# Mutating a minibinder against TsaE

The binder covered an exposed strand edge of TsaE, the loop leading into that strand, and a neighbouring hydrophobic patch on a helix. The target, from Bacteria candidate phyla, is a tRNA threonylcarbamoyladenosine biosynthesis protein, and the binder was an 86-residue miniprotein. All structures and binding effects described here came from a prediction model, and none was measured in a laboratory.

Target sequence: MEKYITNNNKETQSIGENFAQEILATKLQKNAVVLALSGDLGAGKTTFLQGFAKGLGIEEVVNSPTFIIMKKFEIKKSDFKFFYHFDLYRLENQTDVEFLDLAEIISDPKNIVAVEWPEKIKKIMPENVISITFKHLEPASAKGSGETGENKRELTISK

Starting binder: MEEFKEELRKDIEEFVNSKGGEGVDEIMLNKKLPIVLERLSDDLFRFKVFILVNGKEKEVIFKKEDLEEGIEKFIKKVEELEKELQ

In the starting model, binder strand 1 paired through its backbone with target F67, I69, M70 and K72. Binder helix 1 lay against target F67 and I68, while binder P34, F50 and L52 gathered around target F99. Each step was made on the best design so far, called the baseline, and compared with it. Mutations always refer to the binder.

## 1. A loop and strand 1

Against the baseline, E22→K, V24→I, E26→P and L29→K together were predicted to lose heavily on binding. No reliable complex emerged, and the set was dropped. E26 had formed a salt bridge with target K71, while L29 had rested against target I69 and hydrogen-bonded through its backbone to target F67 and R90. Proline can distort a strand and lysine suits a hydrophobic contact poorly, but neither was tested alone.

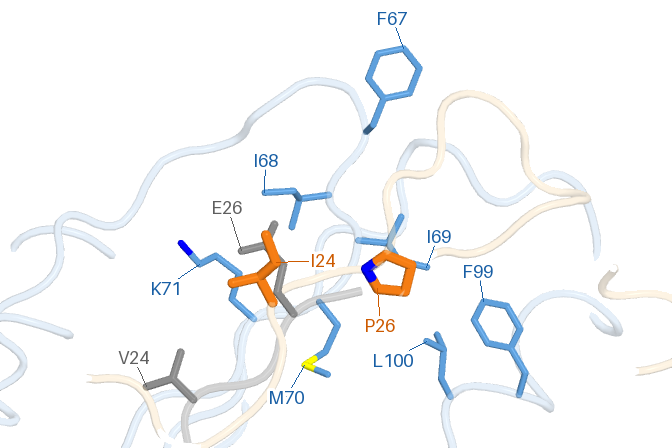
E26→P and V24→I overlaid on the earlier pose near target I68, M70 and K71, with old side chains gray, new ones orange and target residues blue. The close-ups each come from a single predicted structure, whose polar contacts are dashed; only those that persist from model to model count as bonds in the text.

## 2. Helix 1, a loop and strand 1

In terms of predicted binding, F4→Y, D11→T, K19→P and D25→E were a large step backward. The variant had no dependable pose and was discarded. F4 and D11 had contacted target F67 and I68, respectively, and D25 had paired with the backbone of target K72. K19 had only grazed target E59, although proline there might have strained the loop. The cause remained unresolved.

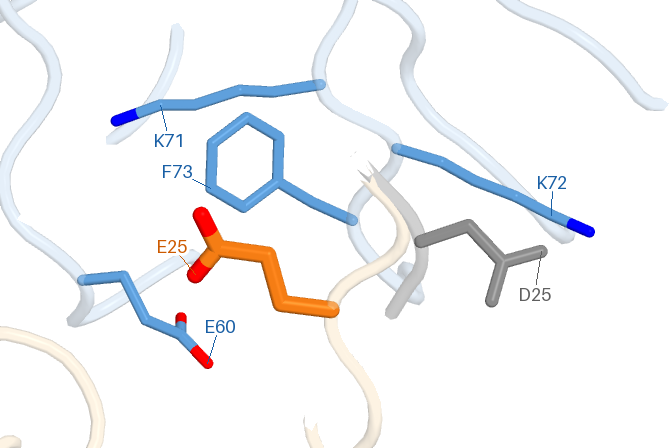
D25→E with target E60, K71, K72 and F73.

## 3. Position 28 in strand 1

The binder was altered by M28→L, and its modelled grip tightened. Leucine lay against target F67 and I68 just as methionine had, and binder L52 gained a contact with target D96. A less flexible hydrophobic side chain may have fitted this nonpolar surface at a lower entropic cost. The variant became the baseline.

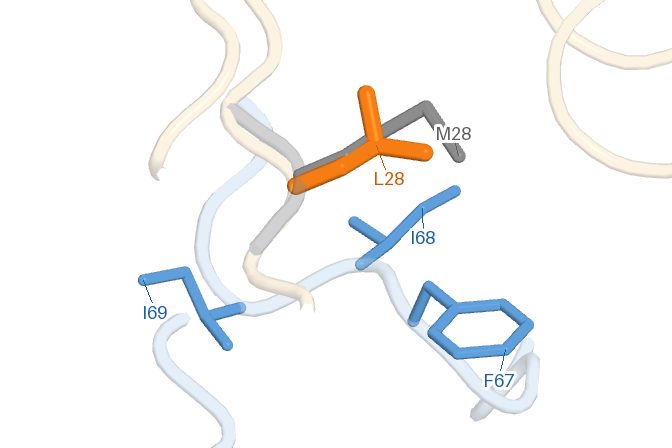
M28→L beside target F67, I68 and I69.

## 4. Helix 1 and strands 1 and 3

D11→L, I27→L, L28→V and F50→P were predicted to lose to the baseline on binding. The strand slipped in register: V28 took over the former contacts of I27 with target I69, M70, F99 and L100, while L27 moved to target I68 and K71. L11 reached target F67 and I68, and P50 still met target F99. However, binder E26 lost its salt bridge, binder L29 lost its backbone pairing, and binder D25 approached the like-charged target E74. This rearrangement plausibly explained the loss, and the baseline stood.

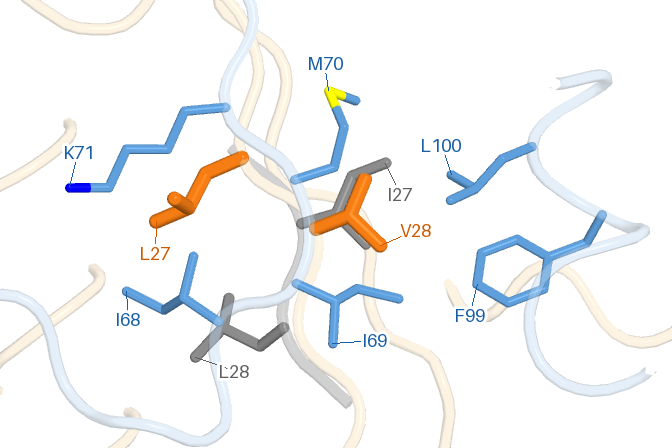
I27→L and L28→V near target I69, M70, F99 and L100, with the old binder overlaid on the new pose.

## 5. Both helices and strand 1

For expected binding, F4→E, D25→K, I27→Q and K76→E marked a major setback. The model could not place the variant with confidence, and it was not kept. The set put a charge where F4 had met target F67, reversed the charge that had bridged to target K72, and made the hydrophobic position 27 polar. K76 had made no lasting contact with the target.

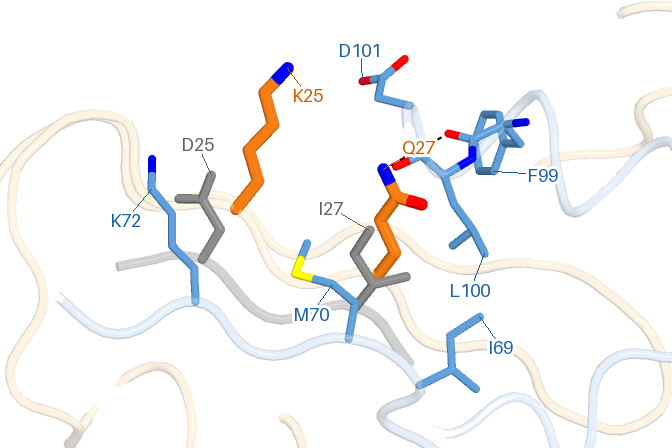
I27→Q and D25→K with target I69, M70, K72, F99 and L100.

## 6. Position 27 in strand 1

With I27→Q alone, the predicted grip loosened sharply. No credible pose remained, so isoleucine was retained. I27 had paired with the backbone of target I69 and M70, and its side chain had nestled among those residues and target F99 and L100. Glutamine's amide was probably ill suited to this nonpolar site. The mutation could by itself have accounted for step 5, although that did not clear the others in that set.

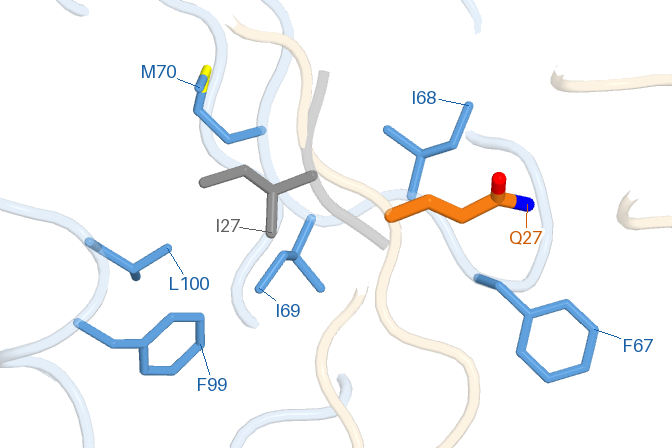
I27→Q overlaid on the earlier pose among target I69, M70, F99 and L100.

## 7. The loop before strand 1

Against the baseline, E22→G and G23→P were predicted to win on binding by a wide margin. E22 had lacked a stable contact, and G22 only brushed target E60 and F73. G23 had offered a backbone hydrogen bond to target K72, whereas P23 lay against target K71 and F73. Binder V24 now paired with the backbone of target K72 and met its side chain. A flexible glycine followed by a rigid proline may have shaped a turn that extended the strand pairing. Both mutations were carried forward, their separate contributions unknown.

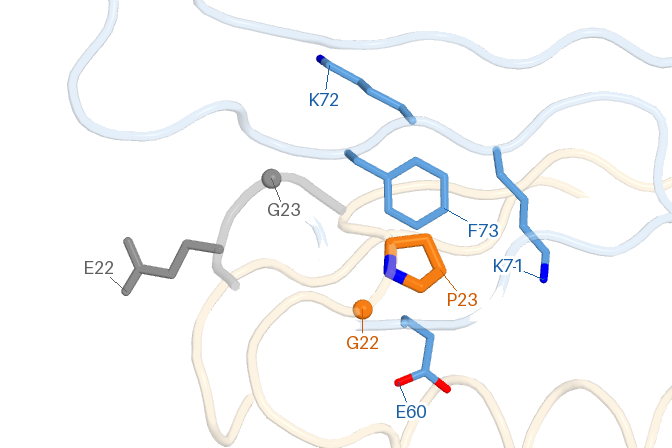
G23→P and E22→G near target E60, K71, K72 and F73, with the old binder overlaid on the new pose.

## 8. Positions 24 and 27

In modelled binding, V24→F with I27→L was a long step backward. The pair yielded no trustworthy complex and was set aside. V24 had paired with target K72, and I27 had filled the site beside target F99 and L100. Both mutations kept hydrophobic character but removed β-branching, which favors strands, so shape or backbone preference may have mattered.

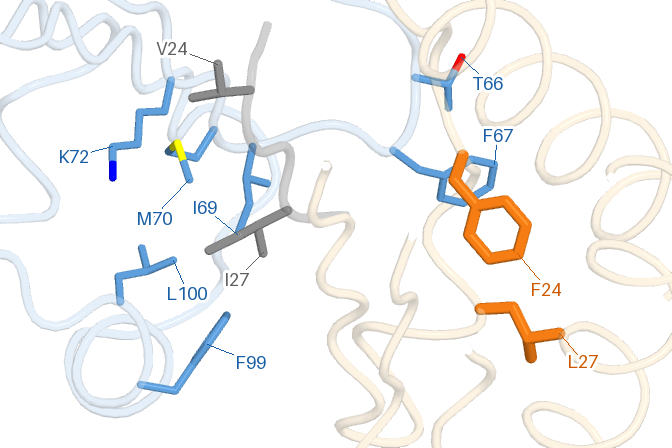
I27→L and V24→F overlaid on the earlier pose near target I69, M70, K72, F99 and L100.

## 9. Helix 1, a loop and strands 1 and 3

After E7→A, K19→V, D25→Y and F50→N, the computed grip was much looser. A7 still touched target F67, and position 19 stayed clear of the target. Y25 only skimmed target K72, where aspartate had made both backbone pairing and a salt bridge, and N50 let go of target F99. The pose shifted, also breaking the backbone pairing of binder V24 and the salt bridge of binder E26. Losses at two separate patches probably contributed, and the baseline was unchanged.

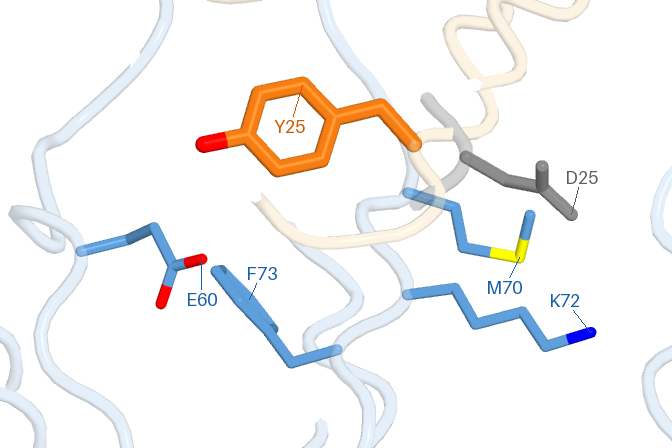
D25→Y with target E60, M70, K72 and F73.

## 10. Strand 1 and loop position 52

V24→R, E26→G, L29→V and L52→F were expected to lose badly to the baseline on binding. The binder found no convincing placement, and the set was abandoned. Arginine introduced a positive charge near target K72, and glycine removed the salt bridge to target K71. Valine shortened the side chain that had met target I69, while phenylalanine enlarged one beside target F99. Any of these could have contributed.

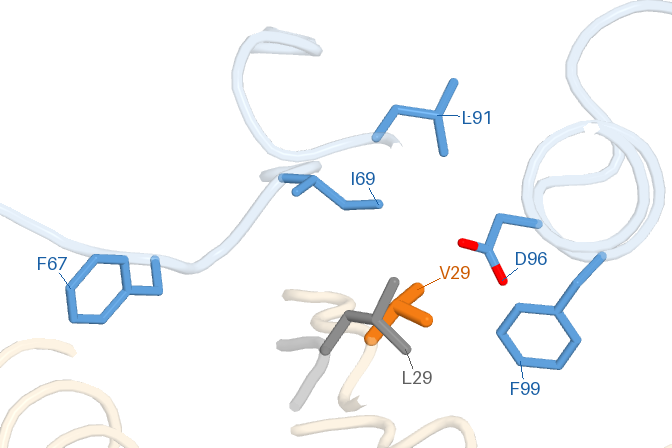
L29→V with target F67, I69, L91, D96 and F99.

## 11. Position 25 in strand 1

In terms of predicted binding, D25→K alone was a severe setback. It left no reliable pose and was not adopted. Aspartate had formed a salt bridge with target K72 in addition to pairing with its backbone. In this sequence context, swapping that attraction for a like charge may have unsettled the strand.

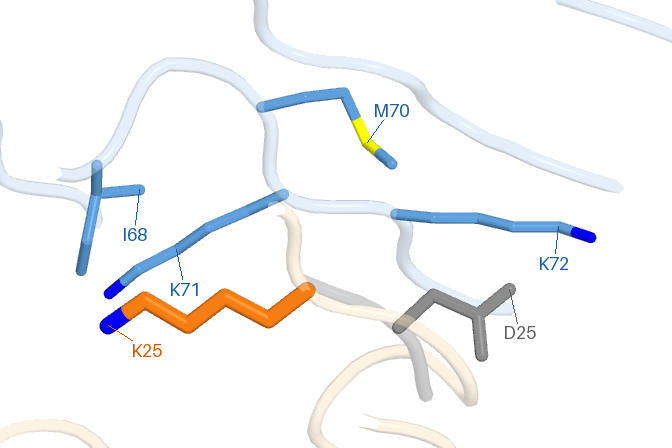
D25→K overlaid on the earlier pose beside target M70, K71 and K72.

## 12. Helix 1 and strands 1 and 2

The binder received D11→I, D25→K, E26→L and V36→T, and its predicted grip tightened. I11 kept the contact with target I68, now with a nonpolar side chain, and L26 lay against target I68 and K71. K25 rested on target M70 and K72 and preserved the backbone pairing, while T36 made no steady contact. Binder V24 gained target E74, and binder P23 lost target K71.

Both salt bridges to the target lysines were gone, so hydrophobic packing around target I68 may have compensated. Lysine at 25 was evidently tolerable in this company despite step 11, though the contacts did not reveal which partner allowed it. The whole set entered the baseline.

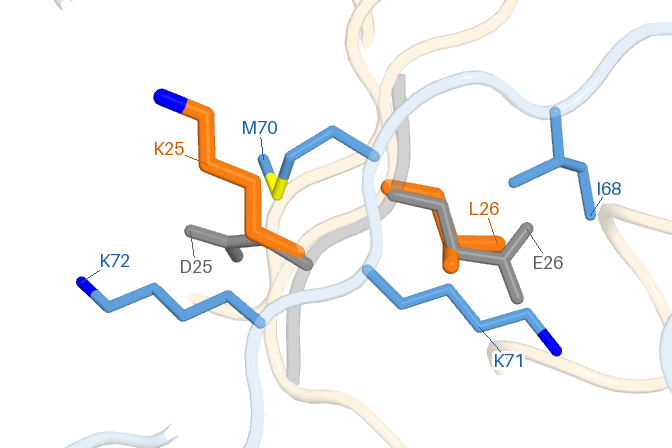
D25→K and E26→L against target I68, M70, K71 and K72.

## 13. Strand 2

Against the baseline, P34→G and I35→V likely lost a great deal of binding in the model. Glycine gave up the proline's contact with target F99, and position 35 had no steady target contact in either form. The pose moved, separating binder F4 from target F67 and breaking the backbone pairing of binder K25 with target K72. New contacts with target F67 and E92 apparently did not compensate. The pair may have loosened the binder's own sheet, and it was dropped.

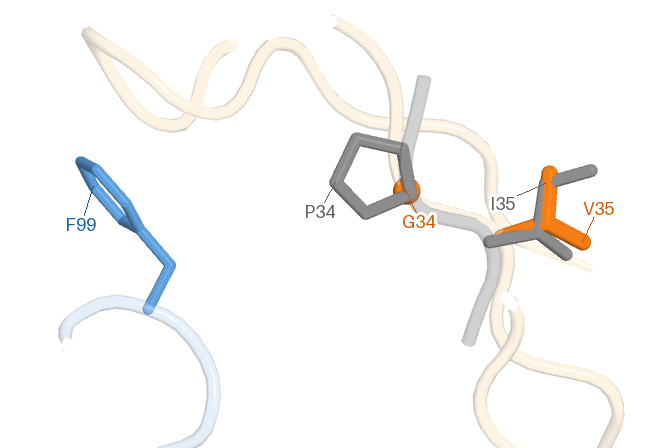
P34→G and I35→V with target F99.

## 14. Helix 1, strand 1 and two loops

For computed binding, I11→V, P23→L, I27→H and L52→I were a step backward. V11 stayed on target I68, L23 added target E60 and K71 to its contact with F73, and H27 kept the contacts of isoleucine. I52 moved from target F99 to T95, and binder N30 left target F67. With so much preserved or gained, the contacts explained the result poorly, although histidine's polar ring may have suited its site less well. The baseline was retained.

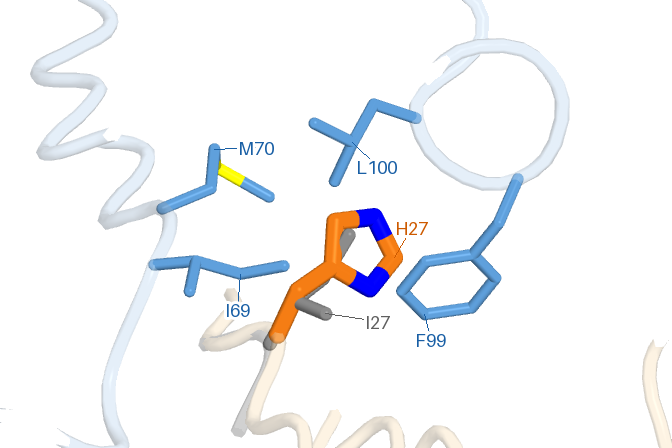
I27→H among target I69, M70, F99 and L100.

## 15. Positions 28 and 50

The mutations L28→K and F50→Y greatly loosened the modelled grip. No well-defined complex resulted, and neither was kept. L28 had covered target F67 and I68, and F50 had met target F99. Both mutations brought polar groups to hydrophobic contacts. Burying the lysine's charge seemed the larger cost, but the two were not separated.

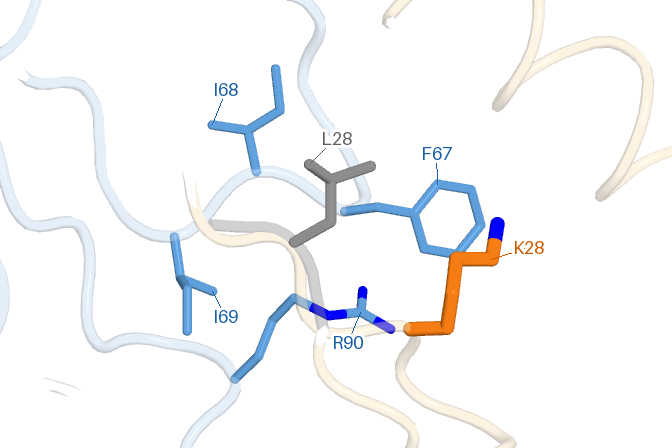
L28→K overlaid on the earlier pose near target F67, I68, I69 and R90.

## 16. Position 50 in strand 3

Against the baseline, F50→L was predicted to roughly tie on binding. Leucine made only glancing contact with target F99, against which phenylalanine had packed. Close aromatic contact therefore appeared dispensable here, at least with another hydrophobic residue in its place. The baseline kept F50.

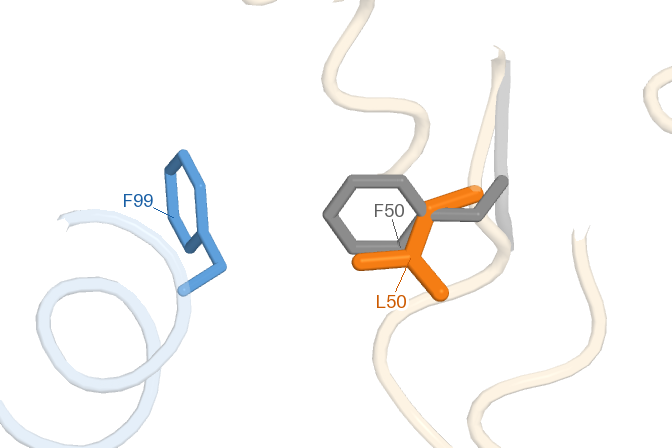
F50→L beside target F99.

## 17. Helix 1, strand 1 and its flanking loops

In predicted binding, F4→L, G21→V, L29→N and K32→D were a large step backward. L4 still met target F67, V21 lay against target E60 and F73, and D32 lost the lysine's faint contact with target N93. N29 only grazed target F67, giving up the backbone bonds to target F67 and R90 and the packing on target I69. In the shifted pose, binder G22 and P23 paired with target K72 in place of V24. Release of the strand at position 29 was a plausible cause, and the set was discarded.

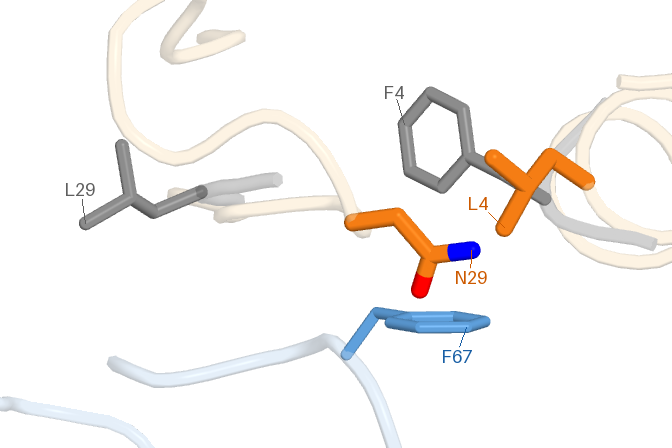
L29→N and F4→L near target F67, with the old binder overlaid on the new pose.

## The best design

The design from step 12 was the best overall, carrying D11→I, E22→G, G23→P, D25→K, E26→L, M28→L and V36→T. It was predicted to bind far better than the starting binder, with a confidently modelled interface.

Final binder: MEEFKEELRKIIEEFVNSKGGGPVKLILLNKKLPITLERLSDDLFRFKVFILVNGKEKEVIFKKEDLEEGIEKFIKKVEELEKELQ

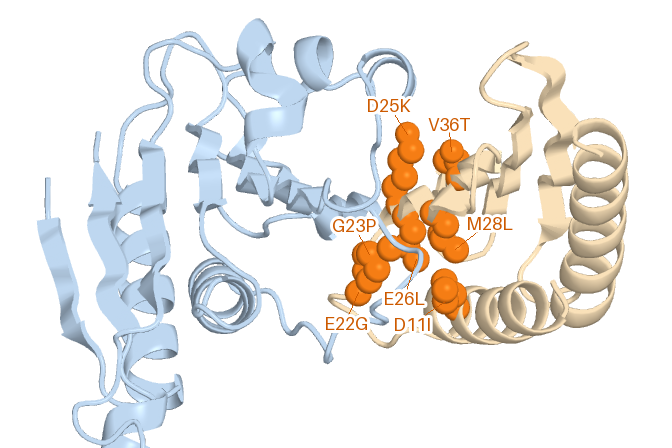
The final complex, with the target pale blue, the binder pale orange and side chains that differ from the start shown as orange spheres.

## What the predictions favored

The predictions favored a binder strand, positions 24 to 29, paired in register with target F67 to K72 and entered through glycine and proline at 22 and 23. Isoleucine was preferred at 27, facing target I69, M70, F99 and L100, and leucine at 28, over target F67 and I68. V24 and L29 held the ends of the strand, although their replacements were tested only in groups.

Around the strand, the best design placed nonpolar I11 and L26 on target I68, F4 on target F67, and P34, F50 and L52 on target F99, with leucine also tolerated at 50. Salt bridges to target K71 and K72 were dispensable, but lysine at 25 was favored only together with I11, L26 and T36. The predictions argued against polar side chains at 27 and, less directly, at 28 and 29, against proline or glycine at 26 and glycine at 34, and against changes that shifted the strand's register.